# A helical minibinder against XisI

A tryptophan sits in a loop of the XisI protein from Cyanophyceae, with a leucine and several aspartates close by in sequence. This loop and the neighbouring helices and strands form the site for an 82-residue minibinder. All structures and binding effects here are predicted by computer, and none is measured in a laboratory.

Target: MTKSSNYRQIIKKLLTGYYEMAVQGSINLNKIELDKLETDERLAFDEERDQYLWFCSGWEGKNRVRHINMYLQIKDSKIWVEEDNTDLWVVDDLLAAGIPKQDIVLGFHHPSKRAFTEFAPV

Starting binder: DKSDRYFNRFLLALLNLLLSLLEKLKKKGKFSPELEAAYKKFAEYREQLVSGEFPETFDRDERRAIARLVKRYIKRLLEEAQ

A model of the two together, with the target as the first chain:
Amino acid sequence: MTKSSNYRQIIKKLLTGYYEMAVQGSINLNKIELDKLETDERLAFDEERDQYLWFCSGWEGKNRVRHINMYLQIKDSKIWVEEDNTDLWVVDDLLAAGIPKQDIVLGFHHPSKRAFTEFAPV
Amino acid sequence: DKSDRYFNRFLLALLNLLLSLLEKLKKKGKFSPELEAAYKKFAEYREQLVSGEFPETFDRDERRAIARLVKRYIKRLLEEAQ
């Protein structure tokens, strides 16, 4: 198994797990929130271009809901964390899965700030 | 704020899942004093979210810390069920 192939499997497993937690919790939530929030959790994986999204879309009353929960990509054999708006801190789970710090890029940071972290700047 | 509303909805979903897992352990008689204290604390957070009091009680960083704590408990309980 190549490094990038292994990273694809790890990312899909992590995002699918978070998605499943959110879906399971939302089943009980719909009973409580009385039908004004009509949203769905969604996964979108493009393995050819190594783009991995977990997002929520739908409606809150007449307001359009579109919210990225997490966005990861693989670029130059490294995992780029482009967004983590859930504060689950996906980096901790990437490290626990055995991905070294030098293969993780905090893409949500401006490039000039990445040199001051423990993670790869590129 | 719409960003806070989406976060609170997500946290509420996680709390519902966690409390469901803890209730299953309670029914099986596997409810340590630590888990009982955790159950009461997370149930209070859930009530505050439903009532709308949670954003007034906790700032954004505190809410994020709570979400990470809830995730750690869920992961622990799911792993121990194996």
């Amino acid at each position: 198994m190549t490094k990038s192939s292994n990273y694809r499997q790890i990312i899909k497993k992590l995002l699918t797990g978070y998605y499943e937690m959110a879906v399971q919790g939302s089943i009980n939530l719909n009973k409580i929130e009385l039908d004004k929030l009509e949203t769905d959790e969604r996964l979108a994986f493009d393995e050819e271009r190594d783009q991995y999204l977990w997002f929520c879309s739908g409606w809150e009353g007449k307001n359009r809901v579109r919210h990225i929960n997490m966005y990861l990509q693989i670029k130059d054999s490294k995992i780029w964390v482009e967004e983590d708006n859930t504060d689950l801190w996906v980096v901790d789970d990437l490290l626990a899965a055995g991905i070294p710090k030098q293969d993780i890029v905090l893409g949500f940071h401006h490039p000039s700030k990445r040199a001051f972290t423990e993670f790869a700047p590129v | 704020d719409k960003s806070d509303r989406y976060f609170n909805r997500f946290l509420l979903a996680l709390l519902n899942l966690l409390l469901s897992l803890l209730e299953k352990l309670k029914k099986k008689g596997k409810f340590s004093p630590e888990l009982e204290a955790a159950y009461k604390k997370f149930a209070e957070y859930r009530e505050q979210l439903v009532s709308g009091e949670f954003p007034e009680t906790f700032d954004r960083d505190e809410r994020r810390a709570i979400a990470r704590l809830v995730k750690r408990y869920i992961k622990r309980l799911l792993e121990e069920a194996q």

The starting binder has no reliable modelled position on the target. Each candidate makes swaps in the binder and is compared with the working design, the best one so far.

## The binder's first helix

Problem: What happens when p.Ser3Lys and p.Phe7Lys are made together in helix 1?

Solution: Predicted binding is much stronger, and this becomes the working design. The binder now takes a defined position, with Lys7 against the target's Asn85 and Lys3 grazing it. Positive charge may suit this acidic loop, but neither swap can be credited alone.

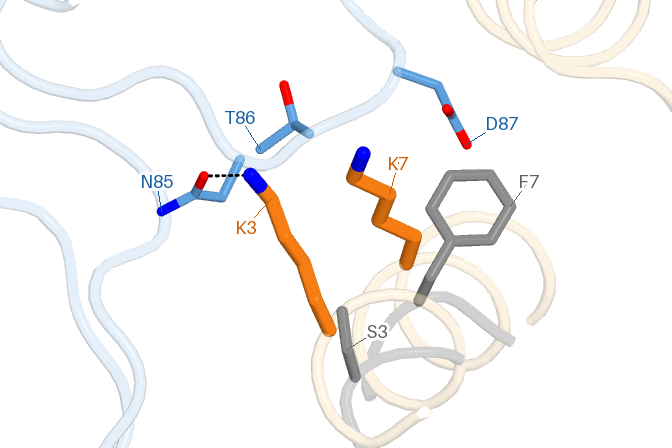
The p.Phe7Lys and p.Ser3Lys swaps by target Asn85, Thr86 and Asp87, with old side chains gray, new ones orange and target residues blue. Here and below, any dashes link polar atoms that lie close in one sampled model; the text follows the consensus of the predictions, so the two can differ.

Problem: How does the pair p.Lys7Thr and p.Leu17Met fare?

Solution: The modelled interaction gets much weaker, and both are dropped. Lys7 rests on the target's Asn85, and Leu17 on its Met21 and Gln24. With the replacements, the binder cannot be placed reliably, and either swap could be responsible.

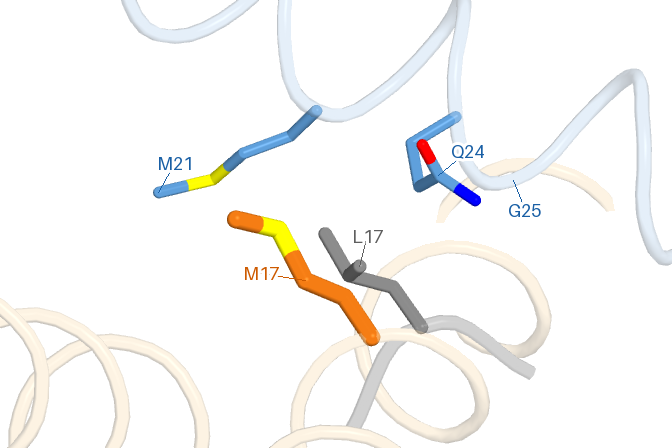
The p.Leu17Met swap by target Met21, Gln24 and Gly25.

Problem: What does p.Tyr6Pro do?

Solution: Predicted binding is about the same, so Tyr6 stays. Tyrosine touches the target's Val65 and His67, and proline only His67. Binder Phe10 gains contact with target Tyr18, while binder Asn16 loses a hydrogen bond to the backbone of target Gly25. The large ring appears dispensable here.

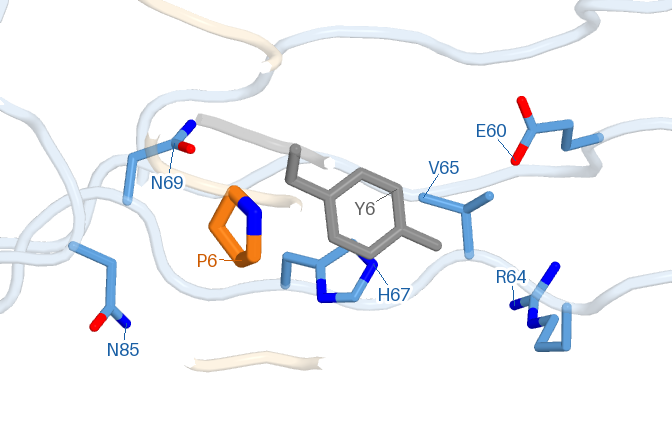
The p.Tyr6Pro swap by target Val65 and His67.

Problem: What follows from adding a hydroxyl with p.Ala13Ser?

Solution: Predicted binding is weaker, and alanine is kept. Both side chains lie against the target's Gly25, but binder Asn16 again loses its hydrogen bond. That loss is tolerated with Pro6, so the cost may instead come from a hydroxyl that finds no partner.

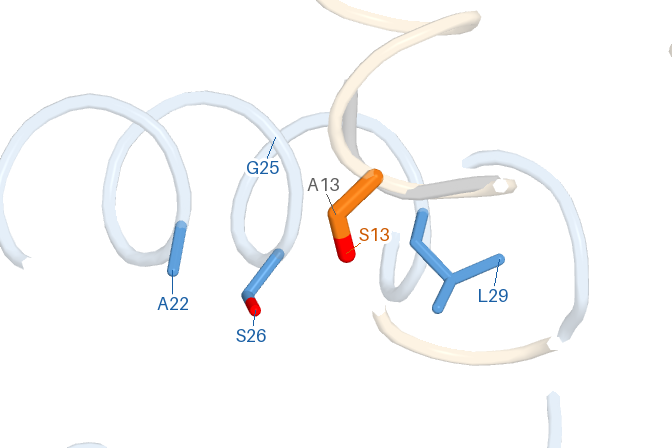
The p.Ala13Ser swap by target Ala22, Gly25 and Ser26.

## Helix 3 and the middle of helix 1

Problem: In helix 3, what is the effect of p.Lys71Ile?

Solution: The modelled interaction gets stronger, and Ile71 joins the working design. Lysine packs against the target's Met21 and Leu88 and forms a salt bridge with its Asp93. Isoleucine keeps only the packing, so a nonpolar side chain probably suits these greasy neighbours better.

Other contacts move too. Binder Phe10 meets target Tyr18, and binder Arg64 meets target Asp87 and Leu88, while binder Lys7 and Ala67 leave target Asn85 and Asp87, respectively.

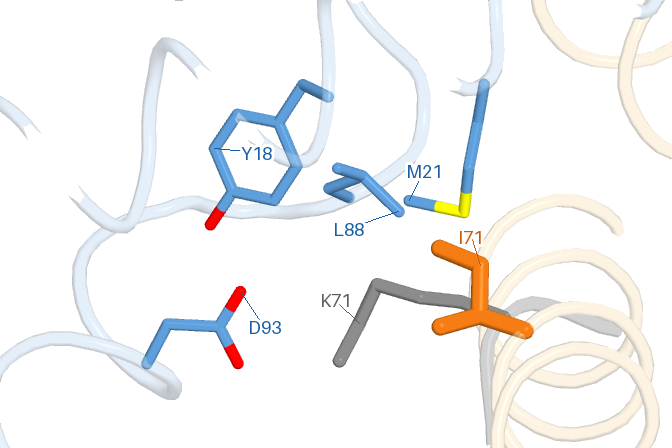
The p.Lys71Ile swap by target Met21, Leu88 and Asp93.

Problem: How does an acid introduced by p.Ala13Asp behave?

Solution: Predicted binding holds roughly level, and the swap is not adopted. Aspartate extends alanine's contact with target Gly25 to Ala22 and Ser26, but approaches the target's negative Glu41. Added contact and repulsion may cancel.

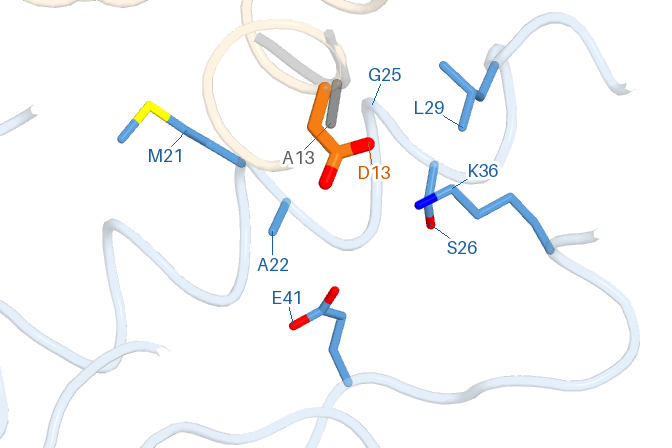
The p.Ala13Asp swap by target Ala22, Gly25, Ser26 and Glu41.

Problem: What comes of p.Phe10Tyr?

Solution: The modelled interaction gets weaker, so Phe10 remains. Both rings sit among the target's Tyr18, Ala22, Trp54, Thr86 and Leu88, and tyrosine adds a hydrogen bond to the Tyr18 backbone. Burying a hydroxyl in this largely nonpolar pocket may cost more than the bond repays.

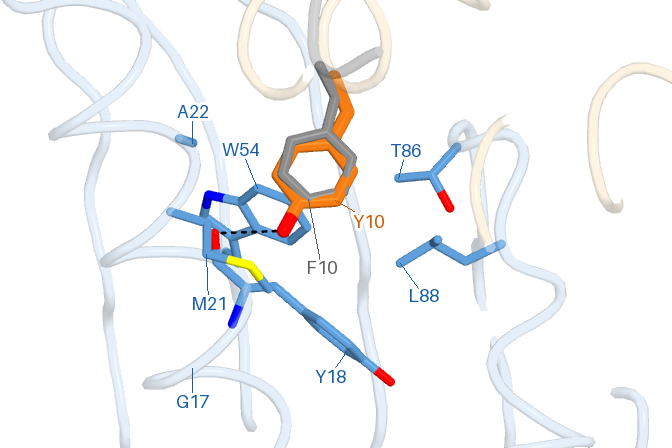
The p.Phe10Tyr swap by target Tyr18, Ala22, Trp54, Thr86 and Leu88.

Problem: What does lengthening an amide with p.Asn16Gln do?

Solution: Predicted binding is weaker, and the swap is discarded. Asparagine touches the target's Asn28, while glutamine also reaches its Leu29 and Ile32. Those are poor partners for an amide, though the contacts alone do not explain the decline.

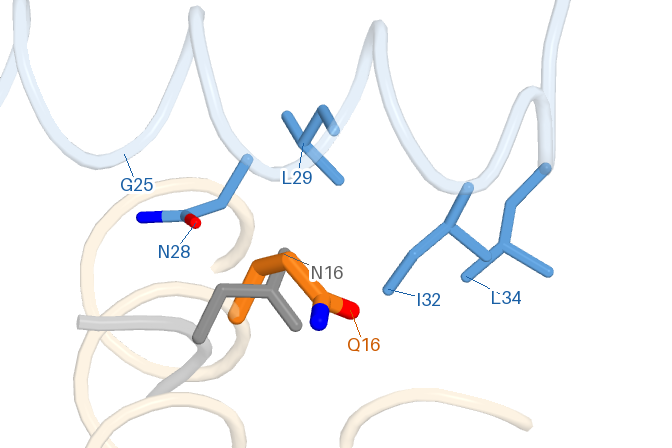
The p.Asn16Gln swap by target Asn28, Leu29 and Ile32.

Problem: In helix 3, how does the charge reversal p.Arg63Glu fare?

Solution: The modelled interaction gets much weaker, and Arg63 stays. Arginine lies against the target's Asp87 and forms a salt bridge with it, whereas glutamate puts two negative charges together. That repulsion probably outweighs new contacts from binder Lys2 and Arg9 to target Asn63 and Leu37, respectively.

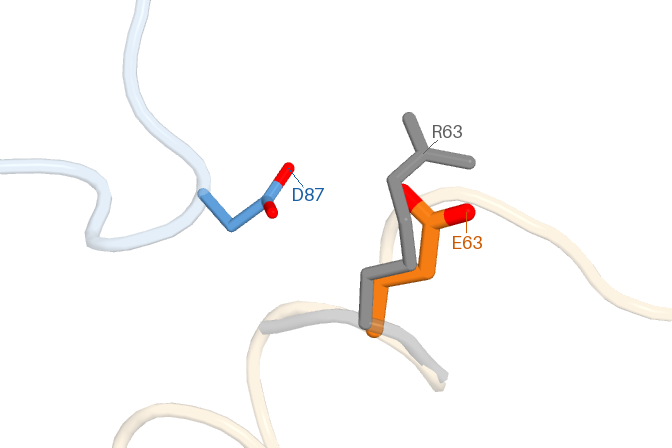
The p.Arg63Glu swap by target Asp87.

## Along the face of helix 1

Problem: What happens with p.Leu17Pro?

Solution: Predicted binding is much weaker, so leucine is retained. Leucine packs against the target's Met21 and Gln24, while proline only brushes its Gly25, Asn28, Leu29 and Ile32. The binder shifts, probably because proline distorts the middle of the helix.

Binder Tyr6, Phe10 and Ala13 lose target Val65, Tyr18 and Gly25, respectively. Binder Arg64 gains a salt bridge to target Asp92, and binder Ala67 touches target Asp87, but these evidently do not compensate.

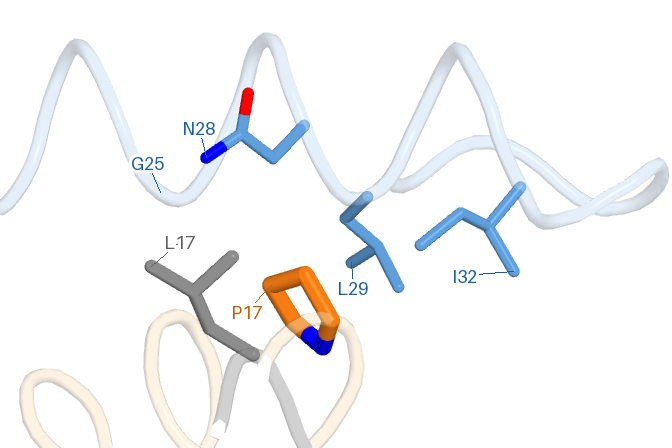
The p.Leu17Pro swap by target Gly25, Asn28, Leu29 and Ile32, with the old binder laid onto the new pose.

Problem: How do p.Leu11Phe and p.Leu17Ile work together?

Solution: The modelled interaction gets much weaker, and neither is kept. Either residue at binder position 11 only skims target Asp87. Ile17 keeps leucine's contacts with target Met21 and Gln24 and adds Gly25, but binder Ile71 loses Met21. Disturbed packing around that methionine is a possible cause, though the swaps cannot be separated.

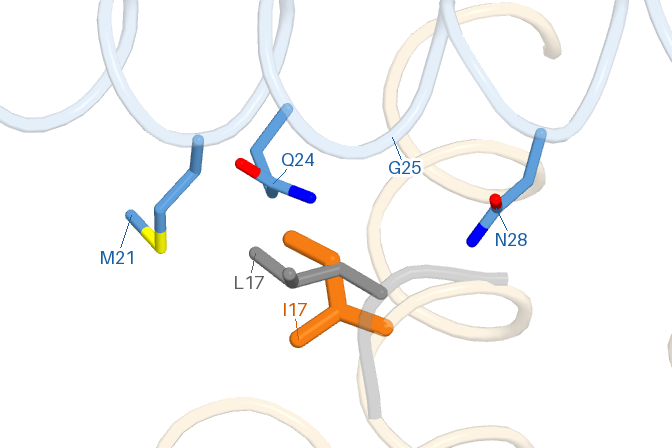
The p.Leu17Ile swap by target Met21, Gln24 and Gly25.

Problem: What is the result of p.Leu11Val with p.Ser20Asn?

Solution: Predicted binding is weaker, and the working design stands. Val11 sits against target Asp87, which leucine hardly reaches. Asn20 touches and hydrogen-bonds to target Asn28, which serine only grazes. These added contacts leave the decline unexplained.

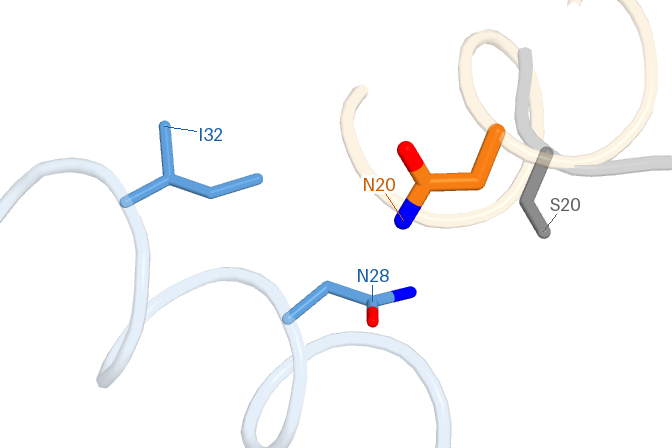
The p.Ser20Asn swap by target Asn28 and Ile32.

Problem: What happens when p.Tyr6Met accompanies p.Ala13Asp?

Solution: The modelled interaction gets much weaker, and the pair is set aside. Met6 gives up tyrosine's contact with target Val65 and scarcely touches His67. Asp13 trades alanine's contact with target Gly25 for Leu37 and again lies near Glu41. Since Asp13 alone changes little, methionine or the combination is the likely cause.

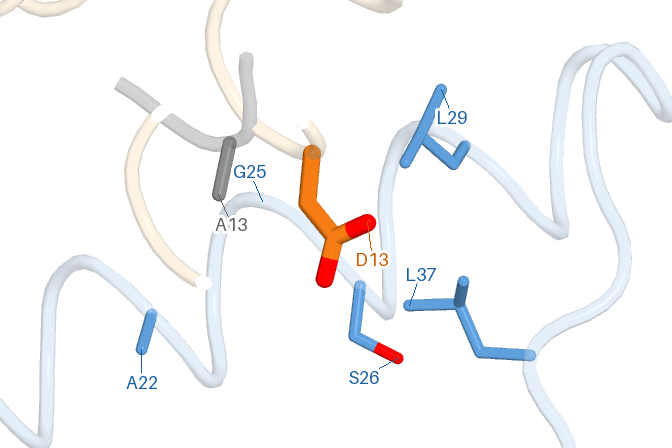
The p.Ala13Asp swap by target Gly25 and Leu37.

Problem: What does a different ring, p.Tyr6His, bring?

Solution: Predicted binding is essentially unchanged, and tyrosine stays. Like proline, histidine keeps the target's His67 and loses its Val65. Retaining His67 may be enough at this position.

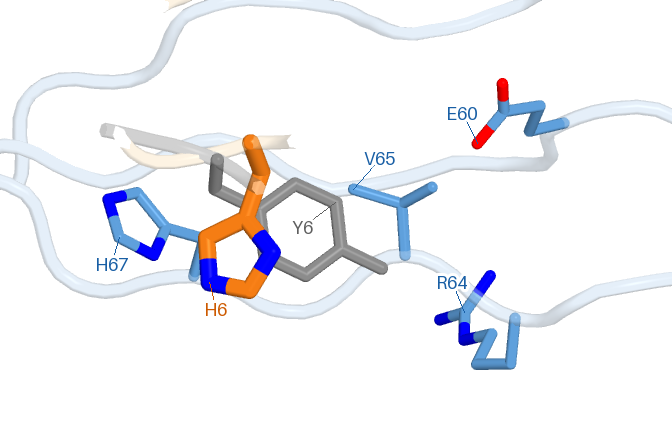
The p.Tyr6His swap by target Val65 and His67.

Problem: How does p.Ala13Gln compare?

Solution: The modelled interaction gets stronger, and Gln13 enters the working design. Glutamine keeps alanine's contact with target Gly25, adds Ala22, and hydrogen-bonds to Ser26 and Glu41. Binder Arg9 also gains a salt bridge to Glu41. Glutamine seems to offer the reach that serine lacks without aspartate's repelling charge.

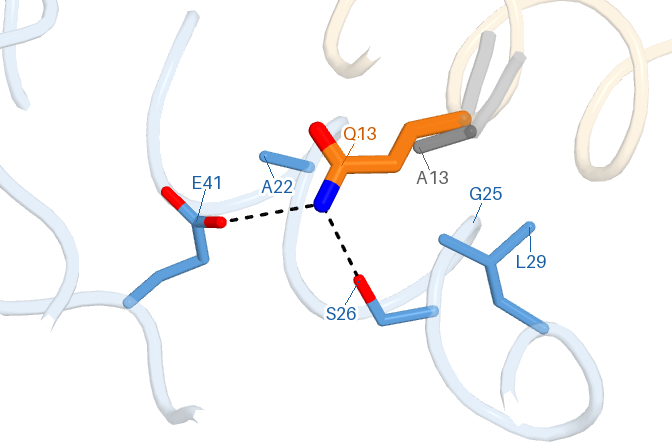
The p.Ala13Gln swap by target Ala22, Gly25, Ser26 and Glu41.

Problem: What is the effect of p.Leu14Tyr?

Solution: Predicted binding is much weaker, so Leu14 remains. Leucine rests on the target's Met21, and tyrosine adds Ala22 and a hydrogen bond to the Tyr18 backbone. However, binder Phe10 loses target Tyr18 and Ala22, and binder Asn16 loses target Gly25.

The larger ring probably crowds Phe10 in its pocket. New contacts from binder Arg9, Asn16 and Arg60 to target Leu37, Leu29 and Trp89, respectively, appear not to offset this.

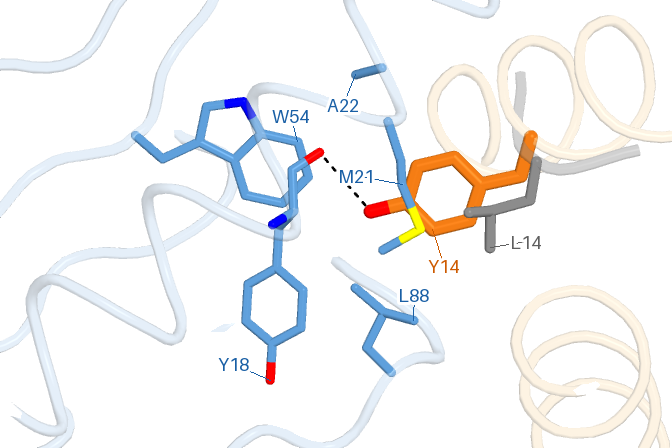
The p.Leu14Tyr swap by target Tyr18, Met21 and Ala22.

## The whole interface

The best design carries p.Ser3Lys, p.Phe7Lys, p.Lys71Ile and p.Ala13Gln. Its predicted binding is much stronger than the starting binder's, and its interface is modelled with confidence.

Final binder: DKKDRYKNRFLLQLLNLLLSLLEKLKKKGKFSPELEAAYKKFAEYREQLVSGEFPETFDRDERRAIARLVIRYIKRLLEEAQ

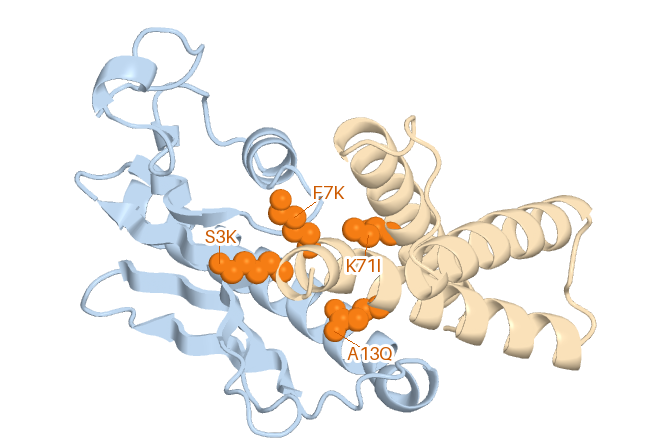
The final complex, with the target pale blue, the binder pale orange and side chains that differ from the start as orange spheres.

The predictions favor a nonpolar centre. Binder Phe10 fills the pocket by target Tyr18 and Trp54, while binder Leu14, Leu17, Ile71 and Ile74 gather around target Met21.

Around that centre, they favor partners for the target's acids. A neutral amide at binder position 13 reaches target Ser26 and Glu41, and binder Arg63 pairs with target Asp87. Binder Arg5, Arg9 and Arg68, never varied, pair with target Asp35, Glu41 and Asp93, respectively. Lysines at binder positions 3 and 7 are favored as a pair, while position 6 accepts tyrosine, histidine or proline.

The predictions disfavor tyrosine at binder positions 10 and 14, serine at 13, glutamine at 16, proline at 17 and glutamate at 63. An extra hydrogen bond alone is no guarantee of stronger predicted binding, especially when it comes with a bulkier, more polar side chain in the nonpolar centre.